The target is the phosphohistidine phosphatase SixA from Pontibacterium, possibly just one domain of it: MKVYFMRHGEASWNASSDADRPLTDNGIVRLQATLRANVERMQDVEHILHSPYLRAVQTARLAADVLAVKSLSEDARWTPDCDPHQALDMLESFSDRTILIVTHNPLVSQLVGGFCGTGIEPFDTGTLACVEAELPAMGLGTLRWKS

The starting design is a 94-residue minibinder: GTIEVTLDLSDSENFDEDKDKELRLEFEDDGIEYIVVFLIDNDKPDKLRFFVDTKDDSQPQFVEKKTEEVDISGKNHVILRFTFDGTNLILEVN

Here is the predicted structure of the unmutated complex.
């Protein structure tokens, strides 16, 4: 299986709640640059799964536009507090598709680090990573690249 | 030895405001590689998390040894203490 992980872009603190924090203009520009730089090696993305938080929704929509992906879904479990072991188990239902997951720290850092056996993996906002594995289990992933 | 660091949560000049607040220590002792991370990230700004991952000859990849979370709501600063004596690893947040 192959899965791409992306932490949402830079988000504004000018919002009524954390879930409603939107991307900044700078966040949008940097996300577009990162996605365009990687579009050629991401042509195999078939579906985008994202957190319901506004900043993740907006990041997923930008990714869908740049990658020409028409299939998106929202999953309330891909929030910052998700247990990385539980998140990894959820990937089993996507083993037949190449997906991009738009999510948050600390979840994405713990998950990718654990999946690939690299230890906690740094993810700044807008960081994008490609992981390949035979099975979605801790230590069985290979971190192919990170941007 | 003991490393003690004070993080000022009211002043972004100690950290890049476009980035998480992170202290990362990587070292090797007696054939064991350690990654120790203290993290306050913009996705969970009310929590300080710390992680200890290790790798040695018996395991060809890093494995999570410890993960802790501390509520830092309303604090203007935190003091992080990392103590390692070759046998015991102690992480403290005050």
């Amino acid at each position: 299986m192959k899965v791409y992980f992306m932490r949402h872009g830079e988000a504004s603190w000018n919002a009524s709640s954390d879930a409603d924090r939107p991307l900044t203009d700078n966040g949008i520009v940097r996300l577009q640059a990162t996605l365009r730089a990687n579009v050629e090696r991401m042509q195999d993305v078939e579906h985008i799964l994202h957190s319901p938080y506004l900043r993740a929704v907006q990041t997923a929509r930008l990714a869908a536009d740049v990658l020409a992906v028409k299939s998106l879904s929202e999953d309330a479990r891909w929030t910052p507090d998700c247990d990385p072991h539980q998140a990894l188990d959820m990937l089993e239902s996507f083993s037949d598709r190449t997906i991009l997951i738009v999510t948050h720290n600390p979840l994405v850092s713990q998950l990718v680090g654990g999946f690939c056996g690299t230890g906690i993996e740094p993810f700044d906002t807008g960081t994008l990573a490609c992981v390949e594995a035979e099975l979605p289990a801790m230590g069985l992933g290979t971190l192919r690249w990170k941007s | 030895g003991t490393i003690e660091v004070t993080l000022d949560l009211s002043d972004s000049e100690n950290f890049d405001e476009d980035k998480d607040k992170e202290l990362r220590l990587e070292f090797e002792d007696d054939g064991i590689e350690y990654i120790v991370v203290f993290l306050i990230d913009n996705d969970k700004p009310d929590k300080l998390r710390f992680f200890v991952d290790t790798k040695d000859d018996s395991q060809p990849q890093f494995v999570e040894k410890k993960t802790e979370e501390v509520d830092i709501s309303g604090k203007n600063h935190v003091i992080l203490r990392f103590t390692f004596d070759g046998t015991n690893l102690i992480l403290e947040v005050n």

The site includes a basic pocket around the target's Arg7, His8, Arg21 and Arg55, which the binder approaches with aspartate-bearing loops. Nearby, binder strands lie over the target's Pro106, Gln110 and the loop from Gly117 to Pro122. All structures and binding effects here are computed, and none comes from an experiment. Each mutant is built on the working design, the best binder so far, and compared with it.

What does D20F do? Predicted binding is greatly reduced. The binder's loop residue Asp20 forms a salt bridge with target Arg7 and a hydrogen bond with target Asn105. Phenylalanine can supply neither, which probably explains why the mutant has no reliable placement on the target.

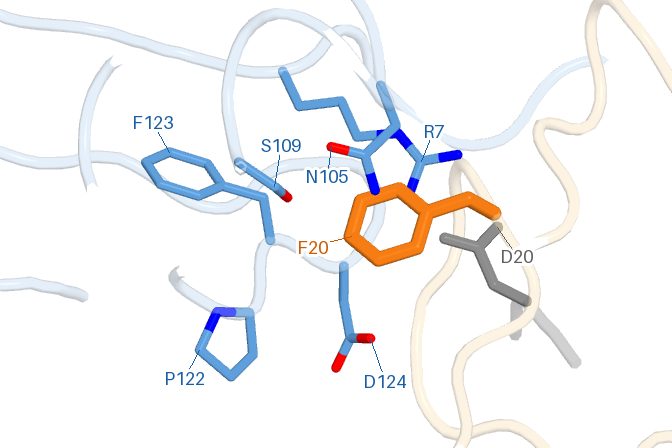
D20F, overlaid on the earlier pose near target Arg7 and Asn105, with the old side chain gray, the new one orange and target residues blue. In every panel, a dashed line is a polar contact in that particular model; a bond that most other predictions lack is treated as absent in the text.

How does D41W+R49Y fare? It sharply reduces predicted binding. The binder's loop residue Asp41 rests against target Asn105, and its strand residue Arg49 against target Pro106. Aromatic rings may fit poorly here, but the modelled complex is too uncertain to blame either one.

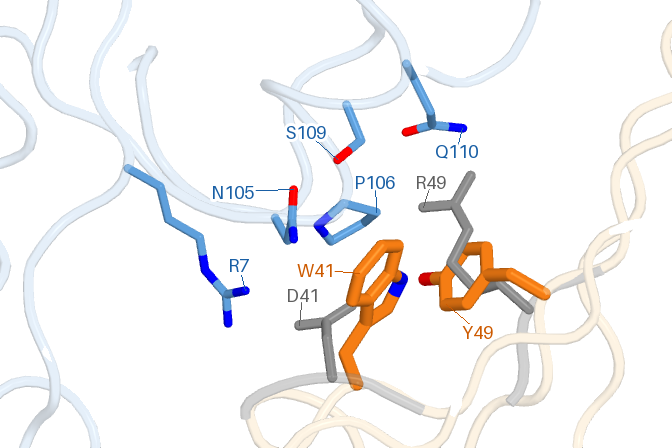
D41W+R49Y with target Arg7, Asn105 and Pro106.

What about D41P+D43P? Predicted binding is again much reduced, and no dependable complex emerges. Binder Asp43 normally pairs with target Arg7 and Arg55 and hydrogen-bonds to target His8, His104 and the Asn105 backbone. Losing that network is a plausible cause, though the prolines also remove Asp41 and could distort the loop.

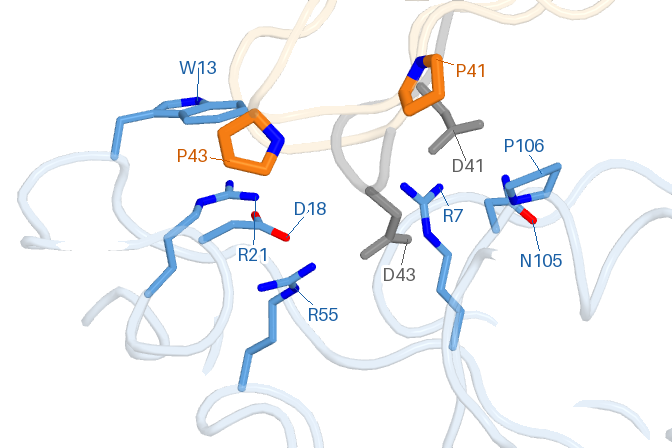
D41P+D43P, overlaid on the earlier pose by target Arg7, Arg21, Arg55 and Asn105.

What comes of D41E+P45K? The result is a large reduction in predicted binding. Glutamate keeps the charge of binder Asp41 but lengthens it, while lysine replaces the proline lying against target Trp13. Either could upset the loop, and the model offers no trustworthy new contacts to tell them apart.

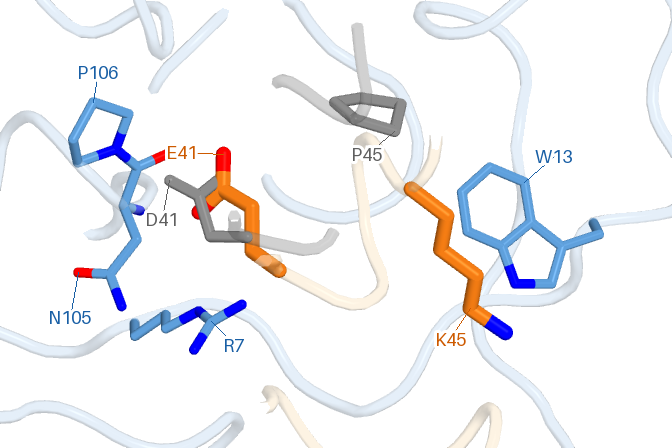
D41E+P45K with target Trp13 and Asn105.

And Q61V? Predicted binding is improved. The binder's loop residue Gln61 touches target Gly117 and Gly139. Valine keeps the Gly117 contact, and elsewhere binder Glu64 gains a hydrogen bond to target Gln110. A compact nonpolar side chain may sit more easily against this glycine-rich surface. Q61V joins the working design.

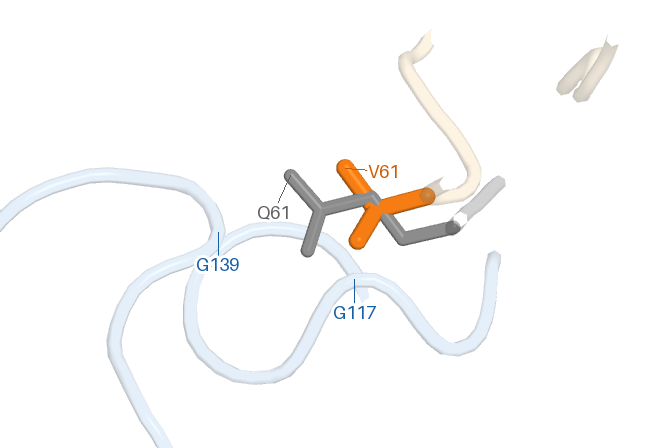
Q61V beside target Gly117 and Gly139.

What happens with D20E+F51M? Predicted binding is heavily reduced, leaving the binder's position unresolved. Glutamate preserves the charge facing target Arg7 but may overshoot it. Methionine, meanwhile, replaces a strand phenylalanine that covers target Pro106, Gln110 and Ile120, so either mutation could be responsible.

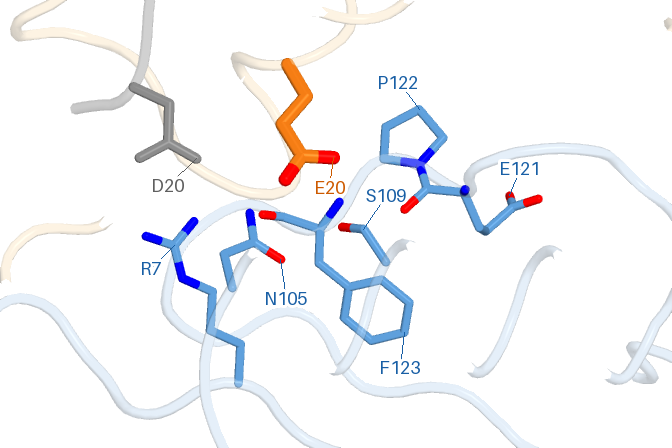
D20E from D20E+F51M, overlaid on the earlier pose near target Arg7 and Asn105.

Where does E22F+K44H lead? To greatly improved predicted binding. The binder's strand residue Glu22 only grazes target Pro122, whereas phenylalanine lies against both Pro122 and Ile120, a natural match for these nonpolar side chains. In the binder's loop, His44 settles against target Pro80, giving up the lysine's salt bridge to target Asp81.

Binder Arg24 also gains a hydrogen bond to the target's Thr118 backbone, while binder Asp53 loses its bond to target Ile120 and binder Phe62 leaves target Gly119. The new hydrophobic contact is an appealing explanation, but neither mutation is tested alone. Both are carried forward.

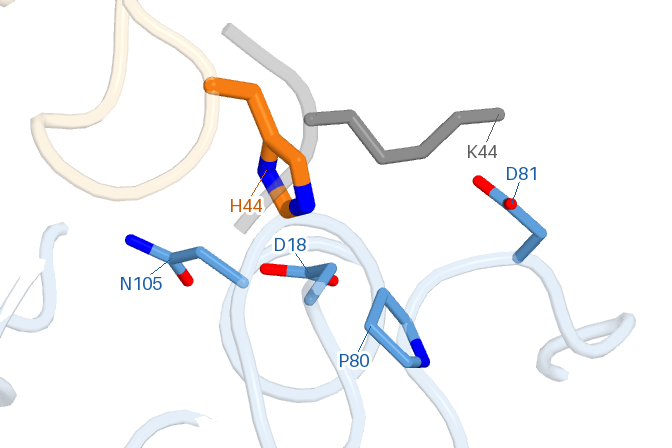
K44H from E22F+K44H, with target Pro80 and Asp81.

How about R24I+H44Y? This pair greatly reduces predicted binding and yields no convincing complex. The binder's strand residue Arg24 hydrogen-bonds to the backbone of target Thr118 and Ile120, which an isoleucine side chain cannot do. Tyrosine may also be too large for the histidine's place beside target Pro80.

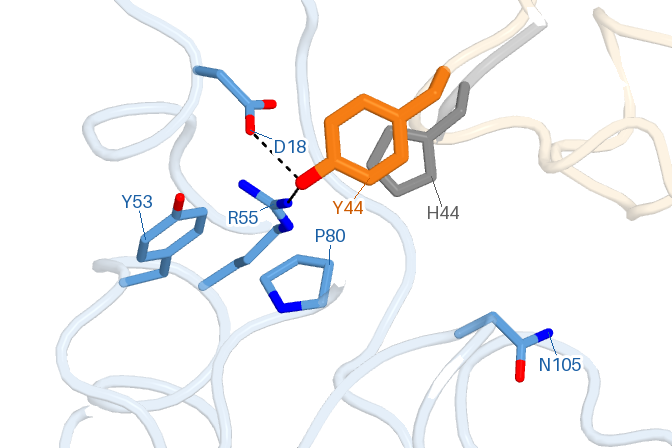
H44Y from R24I+H44Y, with target Tyr53, Arg55 and Pro80.

What is the effect of D20N? Predicted binding is steeply reduced, with no reliable binding mode. Asparagine is about the size of aspartate and would ease any repulsion from nearby target Asp124, but it cannot form the salt bridge to target Arg7. That charge pair appears to matter more than the repulsion.

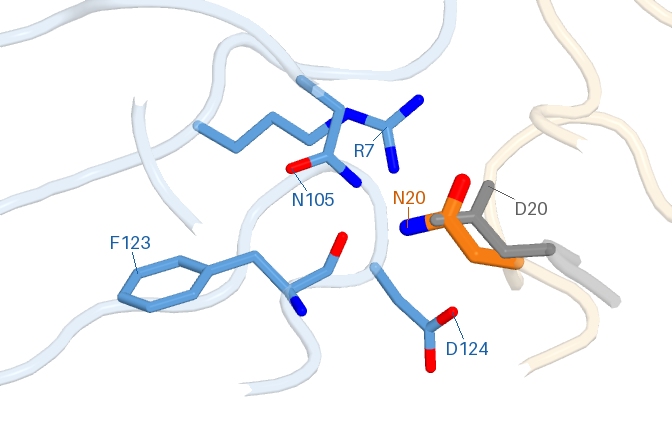
D20N, overlaid on the earlier pose among target Arg7, Asn105 and Asp124.

Does E64L make a difference? Predicted binding is essentially unchanged. The binder's strand residue Glu64 hydrogen-bonds to target Gln110, which leucine merely brushes. The bond therefore seems dispensable, and is unlikely to explain the earlier gain from Q61V. The working design keeps Glu64.

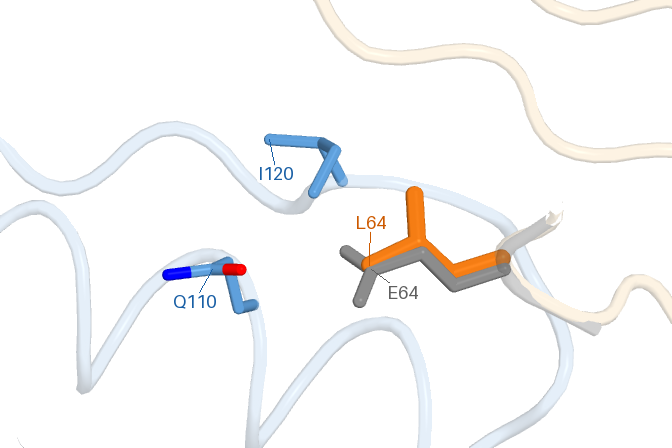
E64L with target Gln110 and Ile120.

What follows from F62S+T67Q? Predicted binding is strongly reduced, and the binder cannot be placed with confidence. Its loop residue Phe62 lies against target Thr118 and makes a main-chain hydrogen bond with target Gly117. Serine could keep that bond in principle, but lacks the ring. Binder Thr67 hardly reaches target Gln110, so F62S is the likelier, though unproven, cause.

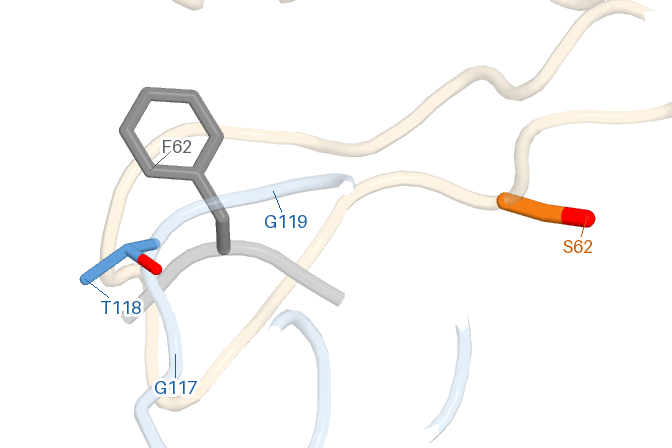
F62S from F62S+T67Q, overlaid on the earlier pose along target Gly117, Thr118 and Gly119.

How does D43Q turn out? On its own, it greatly reduces predicted binding and leaves the complex uncertain. In the working design, binder Asp43 forms salt bridges with target Arg7 and Arg21 and a hydrogen bond with target His8. Glutamine is polar but neutral and longer, suggesting that this basic pocket needs a negative charge, a short side chain, or both.

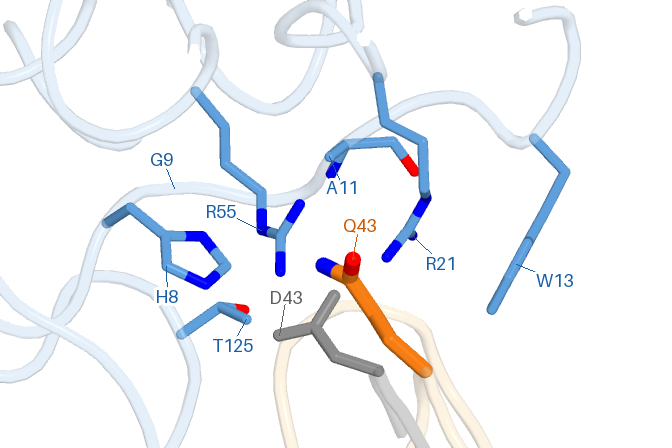
D43Q, overlaid on the earlier pose by target His8, Arg21 and Arg55.

What does P45V+V61N bring? Predicted binding is reduced, though less severely. Binder Val45 fails to hold the proline's contact with target Trp13, and binder Asn42 loses a hydrogen bond to target Arg7. The new Asn61 meets target Gly117 and hydrogen-bonds to the target's Gly139 backbone, while binder Phe51, Asp53 and Phe62 regain contacts. Losing the proline may outweigh these gains, but its effect is not isolated.

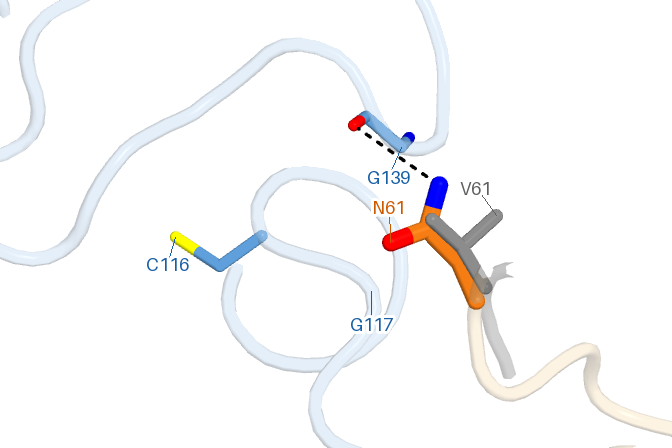
V61N from P45V+V61N, with target Gly117 and Gly139.

And D20Q+F62Y? A large reduction in predicted binding follows, with no credible placement. Glutamine removes the charge that pairs with target Arg7, and tyrosine adds a hydroxyl to the ring beside target Thr118. Given D20N, the lost charge could account for everything, so this says little about tyrosine.

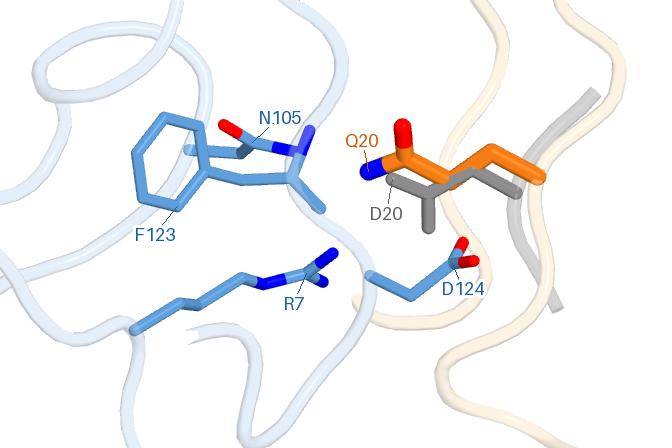
D20Q from D20Q+F62Y, overlaid on the earlier pose near target Arg7, Asn105 and Asp124.

What do we get from R49F+F51L? Predicted binding is much reduced, although the binder stays docked. On its strand, Phe49 still touches target Pro106 but loses the arginine's salt bridge to target Asp81, and Leu51 still meets target Gln110 and Ile120. Binder Thr67 replaces Glu64 in bonding to target Gln110, and binder Asp53 and Phe62 add contacts. The missing salt bridge and smaller leucine may contribute, but the contacts do not fully explain so large a loss.

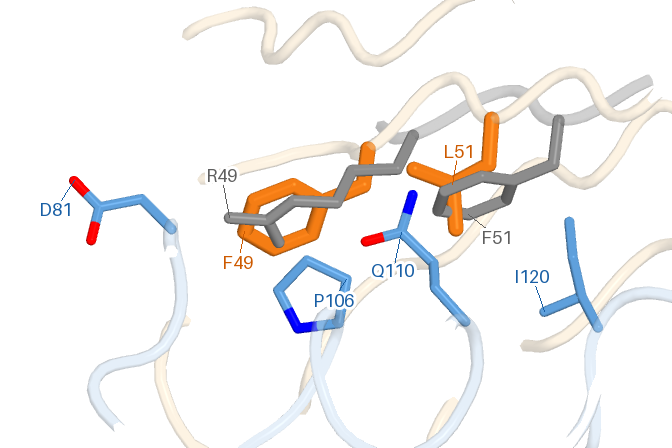
R49F+F51L with target Asp81, Pro106, Gln110 and Ile120.

What about D18G+F22W? This mutant improves predicted binding. The binder's loop residue Asp18 sits near target Glu10, another negative charge. Glycine removes that pairing and hydrogen-bonds through its backbone to target Thr125, perhaps helped by its flexibility. Binder Trp22 keeps the contacts with target Ile120 and Pro122 using a larger ring.

Binder Phe51, Asp53 and Phe62 regain contacts with target Pro106, Ile120 and Gly119, respectively, while binder Arg24 and Asn42 lose hydrogen bonds to target Thr118 and Arg7. The credit cannot be divided between the mutations, and both are kept.

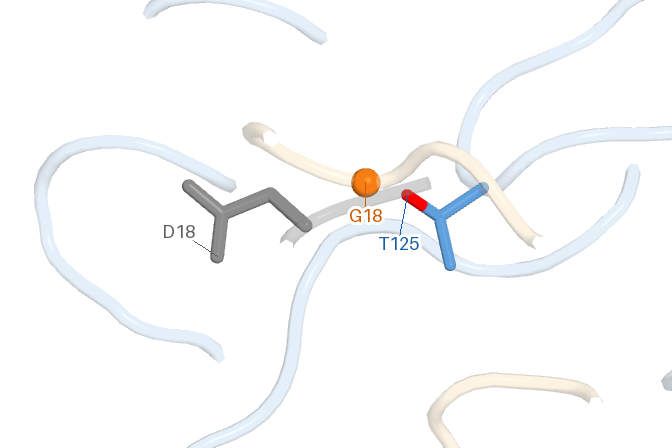
D18G from D18G+F22W, beside target Thr125.

The best design overall carries D18G+E22W+K44H+Q61V, with a confidently modelled interface and greatly improved predicted binding over the start: GTIEVTLDLSDSENFDEGKDKWLRLEFEDDGIEYIVVFLIDNDHPDKLRFFVDTKDDSQPVFVEKKTEEVDISGKNHVILRFTFDGTNLILEVN

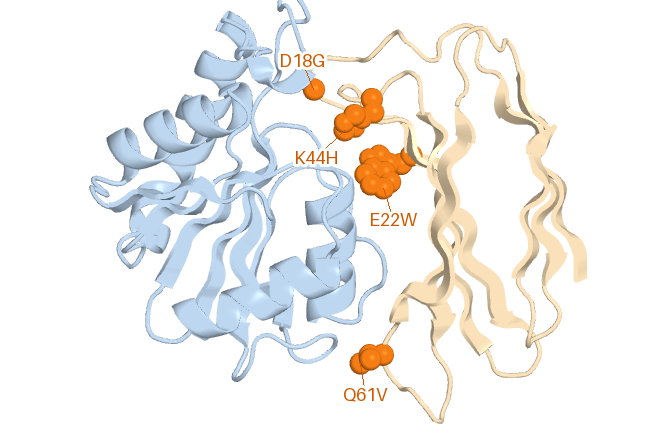
The final complex, with the target pale blue, the binder pale orange and the side chains that differ from the start as orange spheres.

For this target, the predictions most clearly favor aspartates at binder positions 20 and 43, the first meeting target Arg7 and Asn105, the second entering the pocket of target Arg7, His8, Arg21 and Arg55. Even neutral amides are poor substitutes. They also favor a small nonpolar residue at binder position 61, beside target Gly117.

With less certainty, because these mutations come in pairs, the predictions favor an aromatic ring at binder position 22 over target Ile120 and Pro122, histidine at 44 against target Pro80, and glycine at 18 instead of an acid near target Glu10. They support keeping the binder's Phe51 and Phe62 for packing, Arg24 for bonding to the target backbone, Asp41 and Pro45 in the pocket-facing loop, and Arg49 over target Pro106. Binder position 64 tolerates leucine. The main things to avoid are neutralizing the pocket-facing aspartates and, more tentatively, shrinking the rings that cover the neighboring surface.